The target is a contact-dependent growth inhibition system immunity protein from Betaproteobacteria.

Target sequence: MTSQKLNALEQLLGSYFHQDWAEEFDSDKSAIQAIIESEPKEQLLAGAHEIDELLGSSLTSDELGEVLINKLGCYFDPATLGLTCEQWLKKVRQEFQHQH

Starting nanobody (VHH) binder, numbered sequentially along the chain: QVQLQESGGGLVQAGGSLRLSCAASERTLDDYIFGWFRQAPGREREFLAQIIILLDFTYYAESVKDRTTISRDNAKNTVYLEMNNLNADDTGIYFCAARGPERRDYSGEYDYWGQGTQVTVSS

Predicted starting complex, target first:
Amino acid sequence: MTSQKLNALEQLLGSYFHQDWAEEFDSDKSAIQAIIESEPKEQLLAGAHEIDELLGSSLTSDELGEVLINKLGCYFDPATLGLTCEQWLKKVRQEFQHQH
Amino acid sequence: QVQLQESGGGLVQAGGSLRLSCAASERTLDDYIFGWFRQAPGREREFLAQIIILLDFTYYAESVKDRTTISRDNAKNTVYLEMNNLNADDTGIYFCAARGPERRDYSGEYDYWGQGTQVTVSS
Repeated sequence: MTSQKLNALEQLLGSYFHQDWAEEFDSDKSAIQAIIESEPKEQLLAGAHEIDELLGSSLTSDELGEVLINKLGCYFDPATLGLTCEQWLKKVRQEFQHQH
Repeated sequence: QVQLQESGGGLVQAGGSLRLSCAASERTLDDYIFGWFRQAPGREREFLAQIIILLDFTYYAESVKDRTTISRDNAKNTVYLEMNNLNADDTGIYFCAARGPERRDYSGEYDYWGQGTQVTVSS
């Protein structure tokens, strides 16, 4: 079992975008803000690097969606904003790299 | 460019299991997505299972997911397919396929294919 791959991203997204995330957060942006405010910068940068690995892969949009839910535990669906998983992940990466 | 070689096919009793191997020519599998397909005579090629090596993430066709396992051994540069509880409908040629990191068109197409290995399930 390859437990170290995407570990930072799994902890960041899975902990906040859990199955009932919408009961806790009003939007994906508020959940992302909570991540940025609560998690160490080192972890955020590790997550951003892991997003780069996902975006550099040959995954289809449907496969990225499966990874979000079933590997990362991320229950936010980017399609609710009219975004592909790739587009949403690019926004998340930018937020994790933002100086705070 | 990867070359793929399947092995482990042959005659299997109904109710039995198969374990197929796909040896890859590359020294590292990490950047590849591997799939297993099969084709019965006169039928279209059917997707069975996929593994995203970097993530150790597997995906299965719904029709076979309850009895099928895809796995890998990075040290041997080999991907495996195990399928249990075989029946006559499982007879066909089984293909290993791979998608490399260079494919960015979101098609999901596999660029590299083995020659296939025959599996025949006796009733």

All structures and binding effects described here are computed predictions, and none is a laboratory measurement.

The first candidate is R103M+S107Y, in the binder's CDR3 loop. The starting design, our initial baseline, cannot be placed reliably on the target, so neither old residue has known contacts. The predicted verdict is a loss. The candidate cannot be placed either, leaving no structural explanation, and both replacements are dropped.

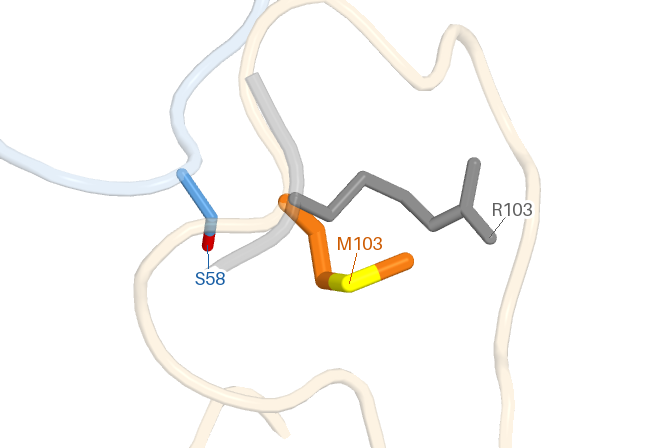
Binder R103M is shown with target S58, with the old side chain in gray, the new one in orange and the target in blue. Dashes in these pictures mark polar contacts in a single prediction; only those that persist from model to model count as bonds in the text.

D56R+Y106W reverses a charge in CDR2 and enlarges an aromatic ring in CDR3, again at positions with no assignable partners. Per the predictions, the pair appears to compromise binding. There is still no dependable arrangement of the complex to explain why, and the baseline stays.

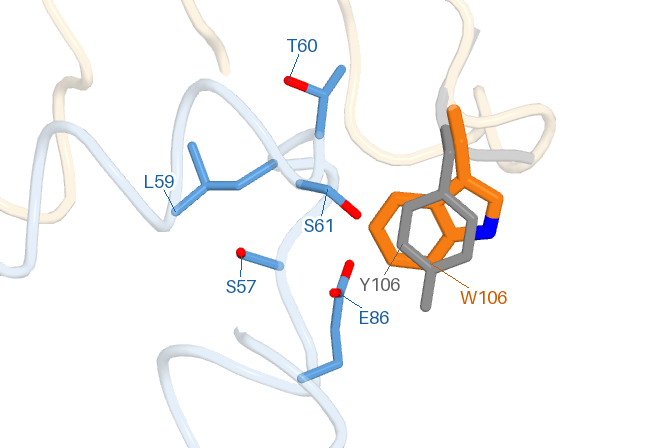
Binder Y106W is shown with target S57, L59, T60, S61 and E86.

L55F exchanges a CDR2 leucine, whose contacts are likewise unknown, for phenylalanine. Introduced into this binder, it is an improvement for predicted binding. The complex now has a defined geometry, with F55 lying against target L6, E53, L54, S57 and L59. Three of these are leucines, and a broad, nonpolar ring probably covers that patch better than a smaller, branched side chain. This candidate becomes the baseline.

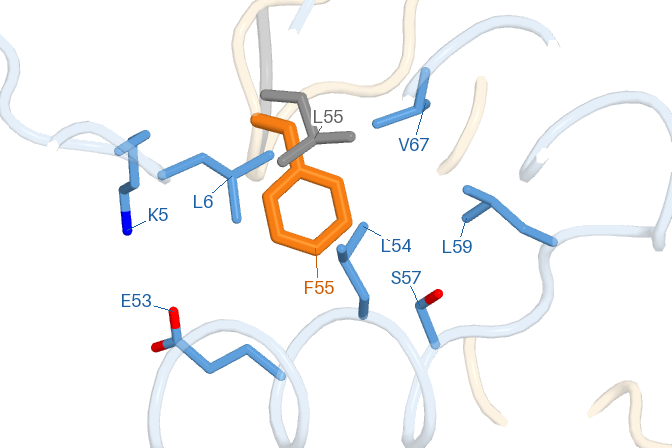
Binder L55F is shown with target K5, L6, E53, L54, S57, L59 and V67.

P101L replaces a CDR3 proline that only grazes target S58. The computed verdict is neutral. L101 rests against target S57 and hydrogen-bonds through its backbone to target S58, while the backbone of binder F55 gains a bond to target K71. Leucine has the backbone NH that proline lacks, but the added flexibility may offset the new bonding. The baseline keeps proline.

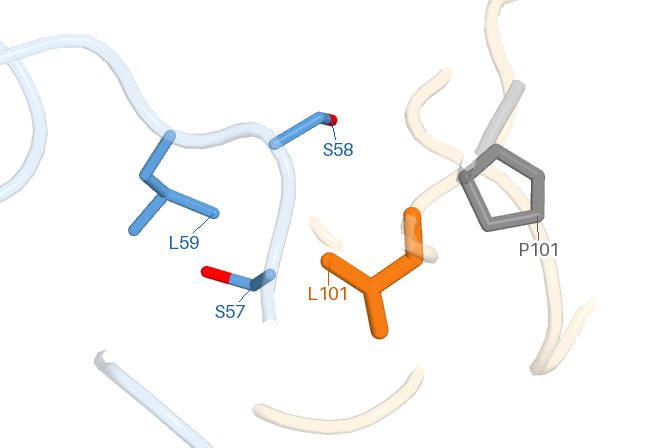
Binder P101L is shown with target S57, S58 and L59.

F55L+G108L takes the ring off the target's leucine patch and adds a side chain to a CDR3 glycine that brushes target T60. In the model, this appears to compromise binding severely. The binder no longer has a reliable position. Undoing L55F is a plausible cause, though the bulk at 108 may contribute, and neither replacement is kept.

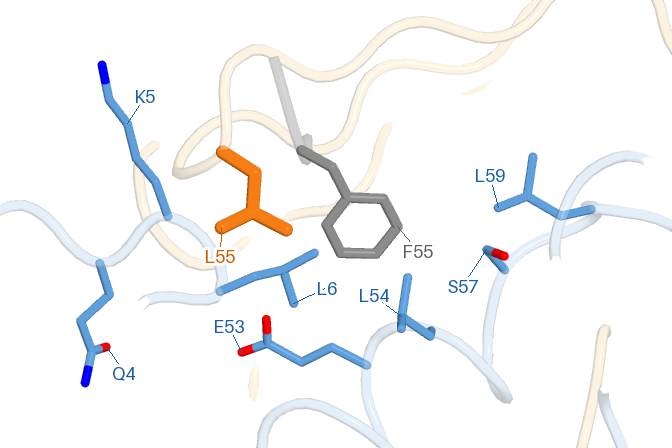
Binder F55L is shown with target Q4, K5, L6, E53, L54, S57 and L59.

F55N+D56H+R103S changes the same ring, together with binder D56, which has no steady partner, and R103, which just reaches target S58. The combination is a large setback for predicted binding and is discarded. No trustworthy complex emerges. A small, polar asparagine should be a poor match for leucines, although its effect cannot be separated from the other two.

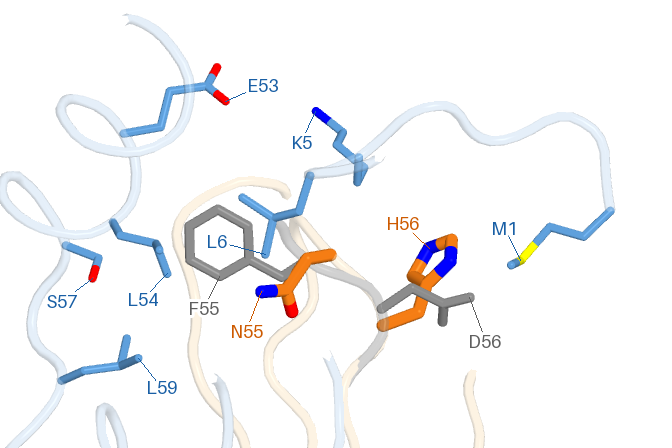
Binder F55N and D56H are laid onto the earlier design's pose, with target M1, K5, L6, E53, L54, S57 and L59.

F57Q alters another CDR2 phenylalanine, which lies against target E66, V67, N70 and K71. The predicted verdict is a large loss, so F57 stays. With glutamine, the binder's placement becomes uncertain. The ring probably covers the valine and the carbon-rich parts of its neighbours on this target helix, which a flexible, polar amide does poorly. Even a surface rich in polar residues can offer nonpolar packing.

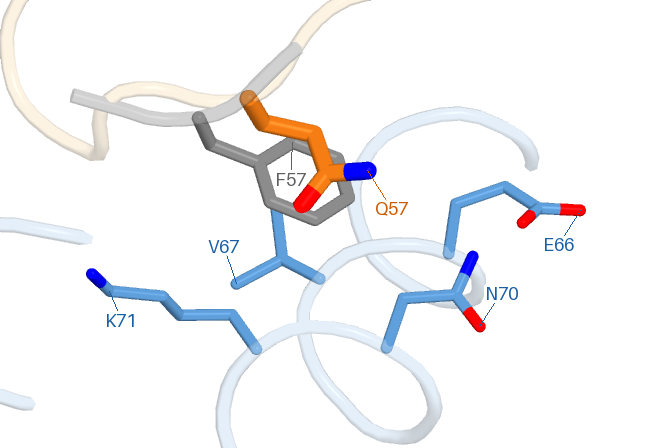
Binder F57Q is shown with target E66, V67, N70 and K71.

R99P removes a CDR3 arginine that forms a salt bridge with target E63, leans on target S58 and hydrogen-bonds to that serine's backbone. Per the calculation, it appears to compromise binding greatly. No reliable contacts can be assigned. Proline offers neither the charge nor the hydrogen-bond donors of arginine and may also distort the loop, any of which could account for the result. R99 is retained.

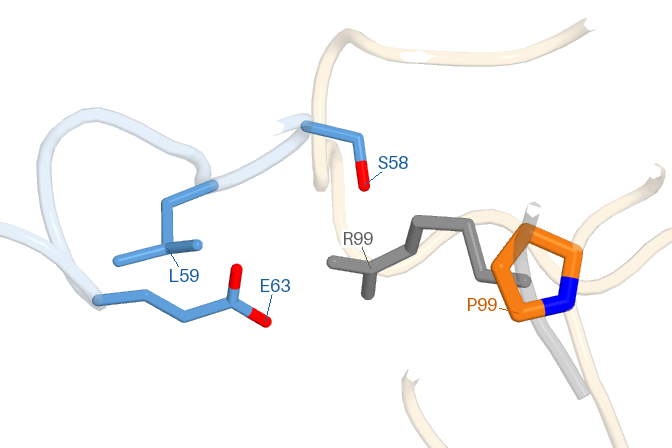
Binder R99P is laid onto the earlier design's pose, with target S58, L59 and E63.

R103M+R104H replaces two CDR3 arginines that lightly touch target S58 and G56, respectively. Introduced together, they are a setback for modelled binding and are not kept. The complex loses its defined geometry, which such faint contacts do not explain. Reduced positive charge near an acidic target is one possibility.

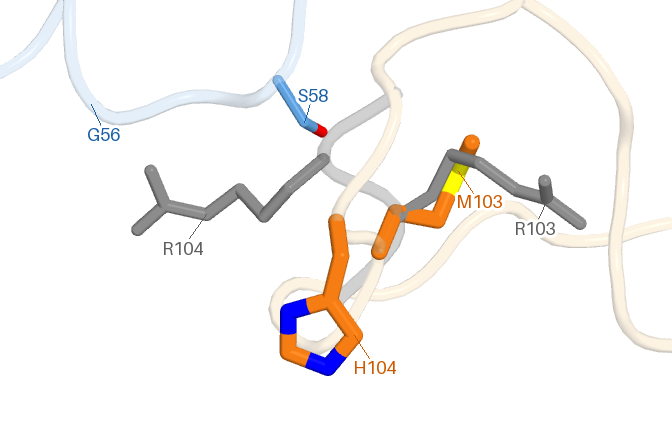
Binder R103M and R104H are shown with target G56 and S58.

L54R+Y106S changes a CDR2 leucine that grazes target K5 and a CDR3 tyrosine that skims target S57, L59 and T60. The computed verdict is a gain. R54 still only grazes K5, but S106 hydrogen-bonds to the backbone of target L59, and the backbone of binder R103 bonds to target S58. A smaller residue at 106 may let CDR3 settle closer to this target loop, though neither replacement is tested alone. Both enter the baseline.

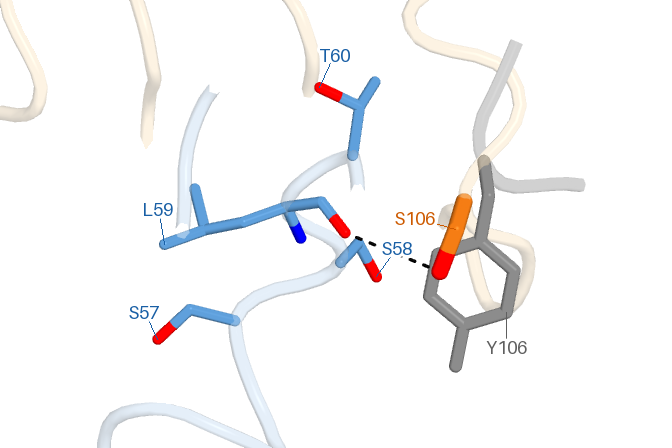
Binder Y106S is shown with target S57, S58, L59 and T60.

S106N swaps the serine bonded to the backbone of target L59 for a somewhat larger polar residue. Per the predictions, it appears to be neutral. Asparagine keeps the bond and adds packing against L59, suggesting that either small hydrogen-bonding side chain serves here. The baseline keeps serine.

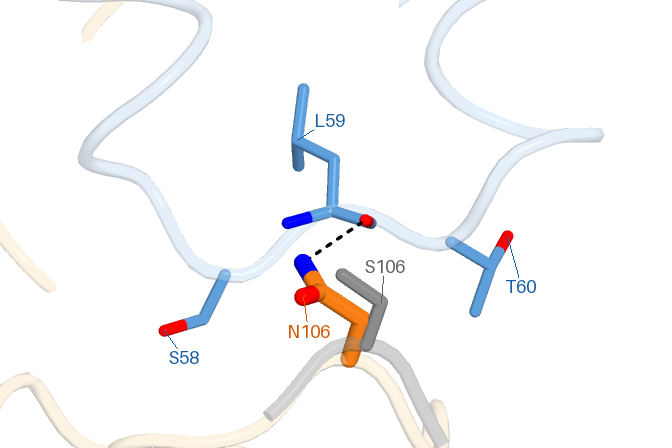
Binder S106N is shown with target S58, L59 and T60.

F55I replaces the ring that, in this baseline, contacts target L6, E53, L54 and S57. It is a setback for predicted binding and is dropped. Isoleucine reaches target L6 and V67 instead. Binder R99 gains packing on target S58, but the hydrogen bonds from binder R103 and S106 disappear. Hydrophobicity alone seems insufficient at 55, where the ring's shape may also help position CDR3.

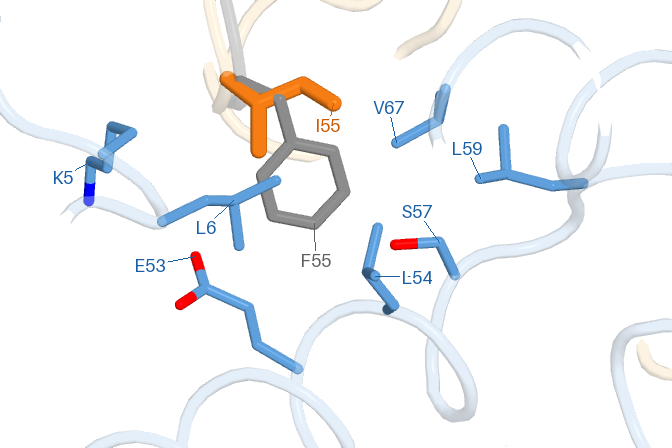
Binder F55I is shown with target K5, L6, E53, L54, S57, L59 and V67.

R54Y+S106N changes the arginine beside target K5 and the serine bonded to target L59. The predicted verdict is a large loss, and the baseline stands. The candidate has no dependable placement. Since S106N alone is neutral, suspicion falls on R54Y or the pairing. Lost charge may not be the whole story, because leucine at binder position 54 allows a defined complex, so tyrosine's rigid bulk may also matter.

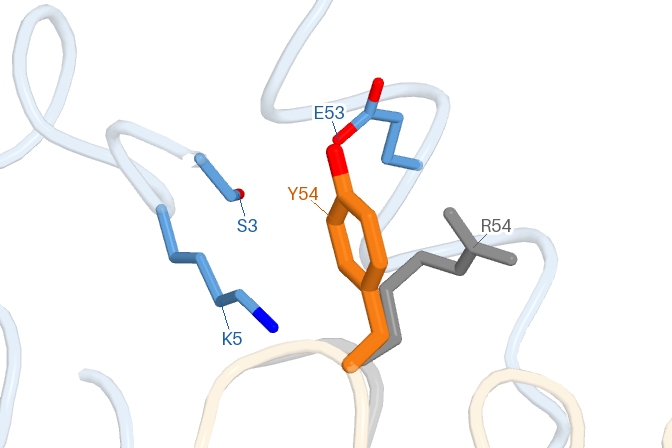
Binder R54Y is laid onto the earlier design's pose, with target S3, K5 and E53.

I53P+P101L+S106N alters two binder residues without steady contacts, I53 in CDR2 and P101 in CDR3, plus the serine bonded to target L59. In the model, the trio appears to boost binding, and it becomes the baseline. P53 brushes target K5, N106 keeps the L59 bond, and L101 lies against target S57 while its backbone bonds to target S58. The backbone of binder G100 also bonds to that S58, and binder R103 trades its bond there for one to the backbone of target L55. P101L and S106N were each neutral on earlier tests, so the gain may come from proline shaping CDR2 or from the replacements cooperating.

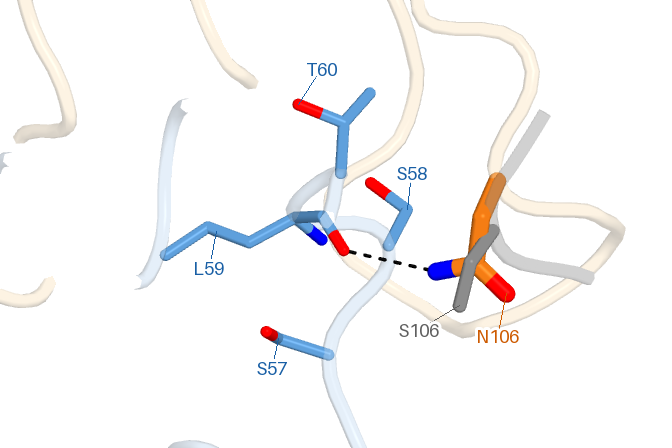
Binder S106N is shown with target S57, S58, L59 and T60.

F55W enlarges the ring that sits against target L6, E53, L54, S57 and L59. Introduced into this binder, it is a neutral change for predicted binding. Tryptophan keeps these partners except S57, which binder R103 picks up, and its backbone bonds to target K71. The patch seems to accept either aromatic without rewarding extra size. F55 remains.

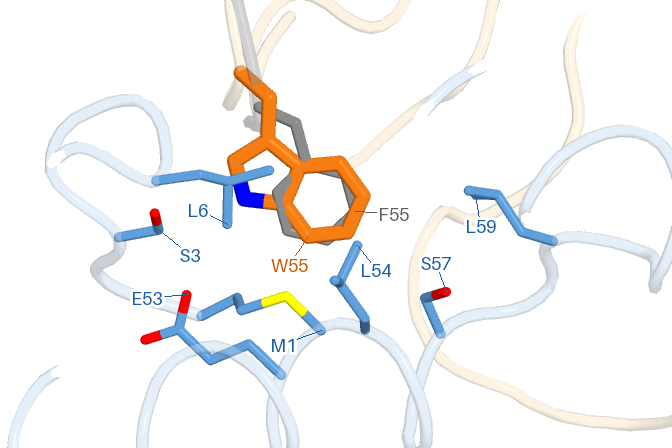
Binder F55W is shown with target M1, S3, L6, E53, L54, S57 and L59.

P53I+F57L+G108A changes the proline grazing target K5, the ring on target E66, V67, N70 and K71, and the glycine grazing target T60. The computed verdict is a large loss, and all three are dropped. I53 has no steady partner, L57 reaches only target V67 and N70, and A108 still just brushes T60. Binder I52 and L101 gain packing on target E63 and L59, respectively, but target E53 loses both its contact with F55 and the salt bridge it makes with R54 in the baseline. Reduced coverage of the helix would fit the F57Q result, though removing the proline may also unsettle CDR2.

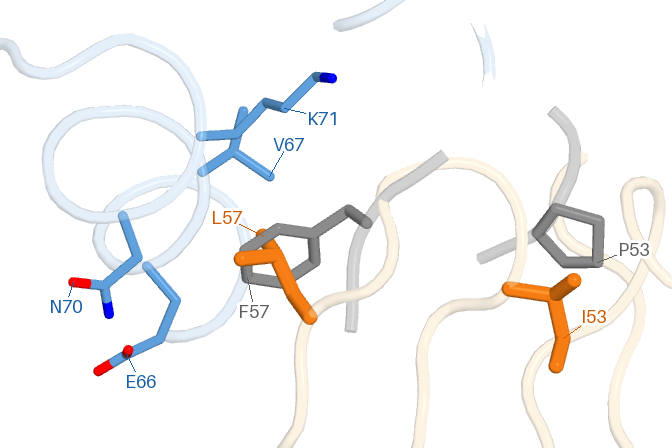
Binder F57L and P53I are shown with target E66, V67, N70 and K71.

T58S+E102R trims a CDR2 threonine with no steady contact and reverses the charge of a CDR3 glutamate that skims target G56 and S58. Per the predictions, the pair appears to boost binding, and both are carried forward. Binder S58 has no steady partner either, while R102 lightly touches target E53, G56 and S58. A positive charge near E53 may be more favorable than a negative one, but these faint contacts do not settle the cause or which replacement matters.

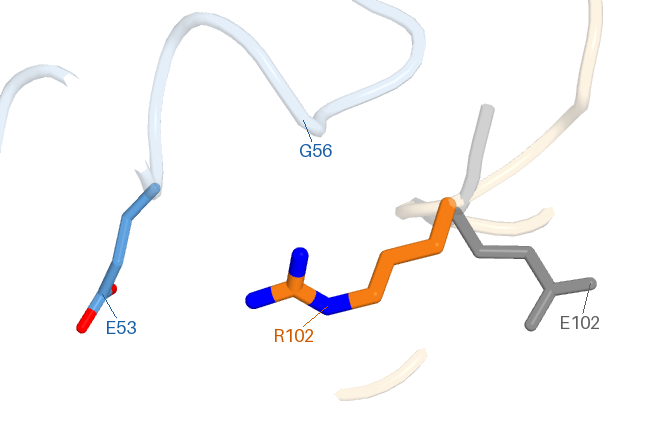
Binder E102R is shown with target E53 and G56.

This last candidate is the best overall. It differs from the start by I53P+L54R+L55F+T58S+P101L+E102R+Y106N, is predicted to bind far better, and has a confidently modelled interface.

Final sequence: QVQLQESGGGLVQAGGSLRLSCAASERTLDDYIFGWFRQAPGREREFLAQIIPRFDFSYYAESVKDRTTISRDNAKNTVYLEMNNLNADDTGIYFCAARGLRRRDNSGEYDYWGQGTQVTVSS

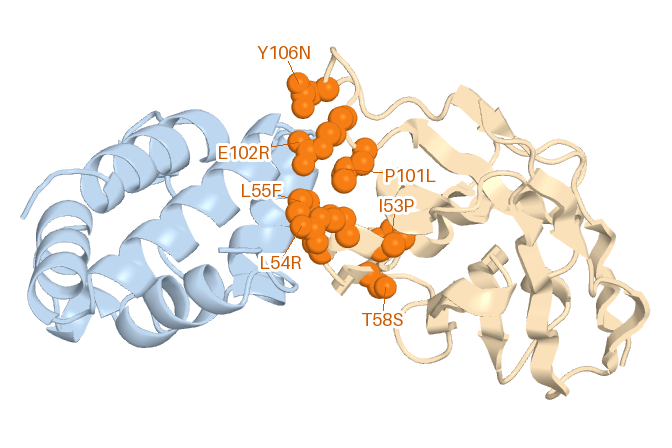
The whole final complex is shown with the target in pale blue, the binder in pale orange and the side chains that differ from the start as orange spheres.

Against this target, the predictions favor two aromatic anchors in the binder's CDR2. Position 55 suits phenylalanine or tryptophan, lying against target L6, E53, L54 and L59, and position 57 suits phenylalanine, spanning target E66, V67, N70 and K71. Around them, binder R54 and R99 form salt bridges with target E53 and E63, respectively. Binder Q50 also hydrogen-bonds to E63, and binder I52 and D56 rest on target L59 and K5, though no candidate isolates their contributions.

In CDR3, the predictions favor hydrogen bonding along the target's S57 to L59 loop, through the backbone of binder G100 and L101 and a small polar side chain, serine or asparagine, at 106. Binder P53, S58 and R102 belong to favorable combinations, but their individual value is unresolved. The clearest things to avoid are a nonaromatic residue at 55 or 57 and proline in place of R99. With less certainty, the predictions also argue against tyrosine at binder position 54 and against removing R103 and R104 together.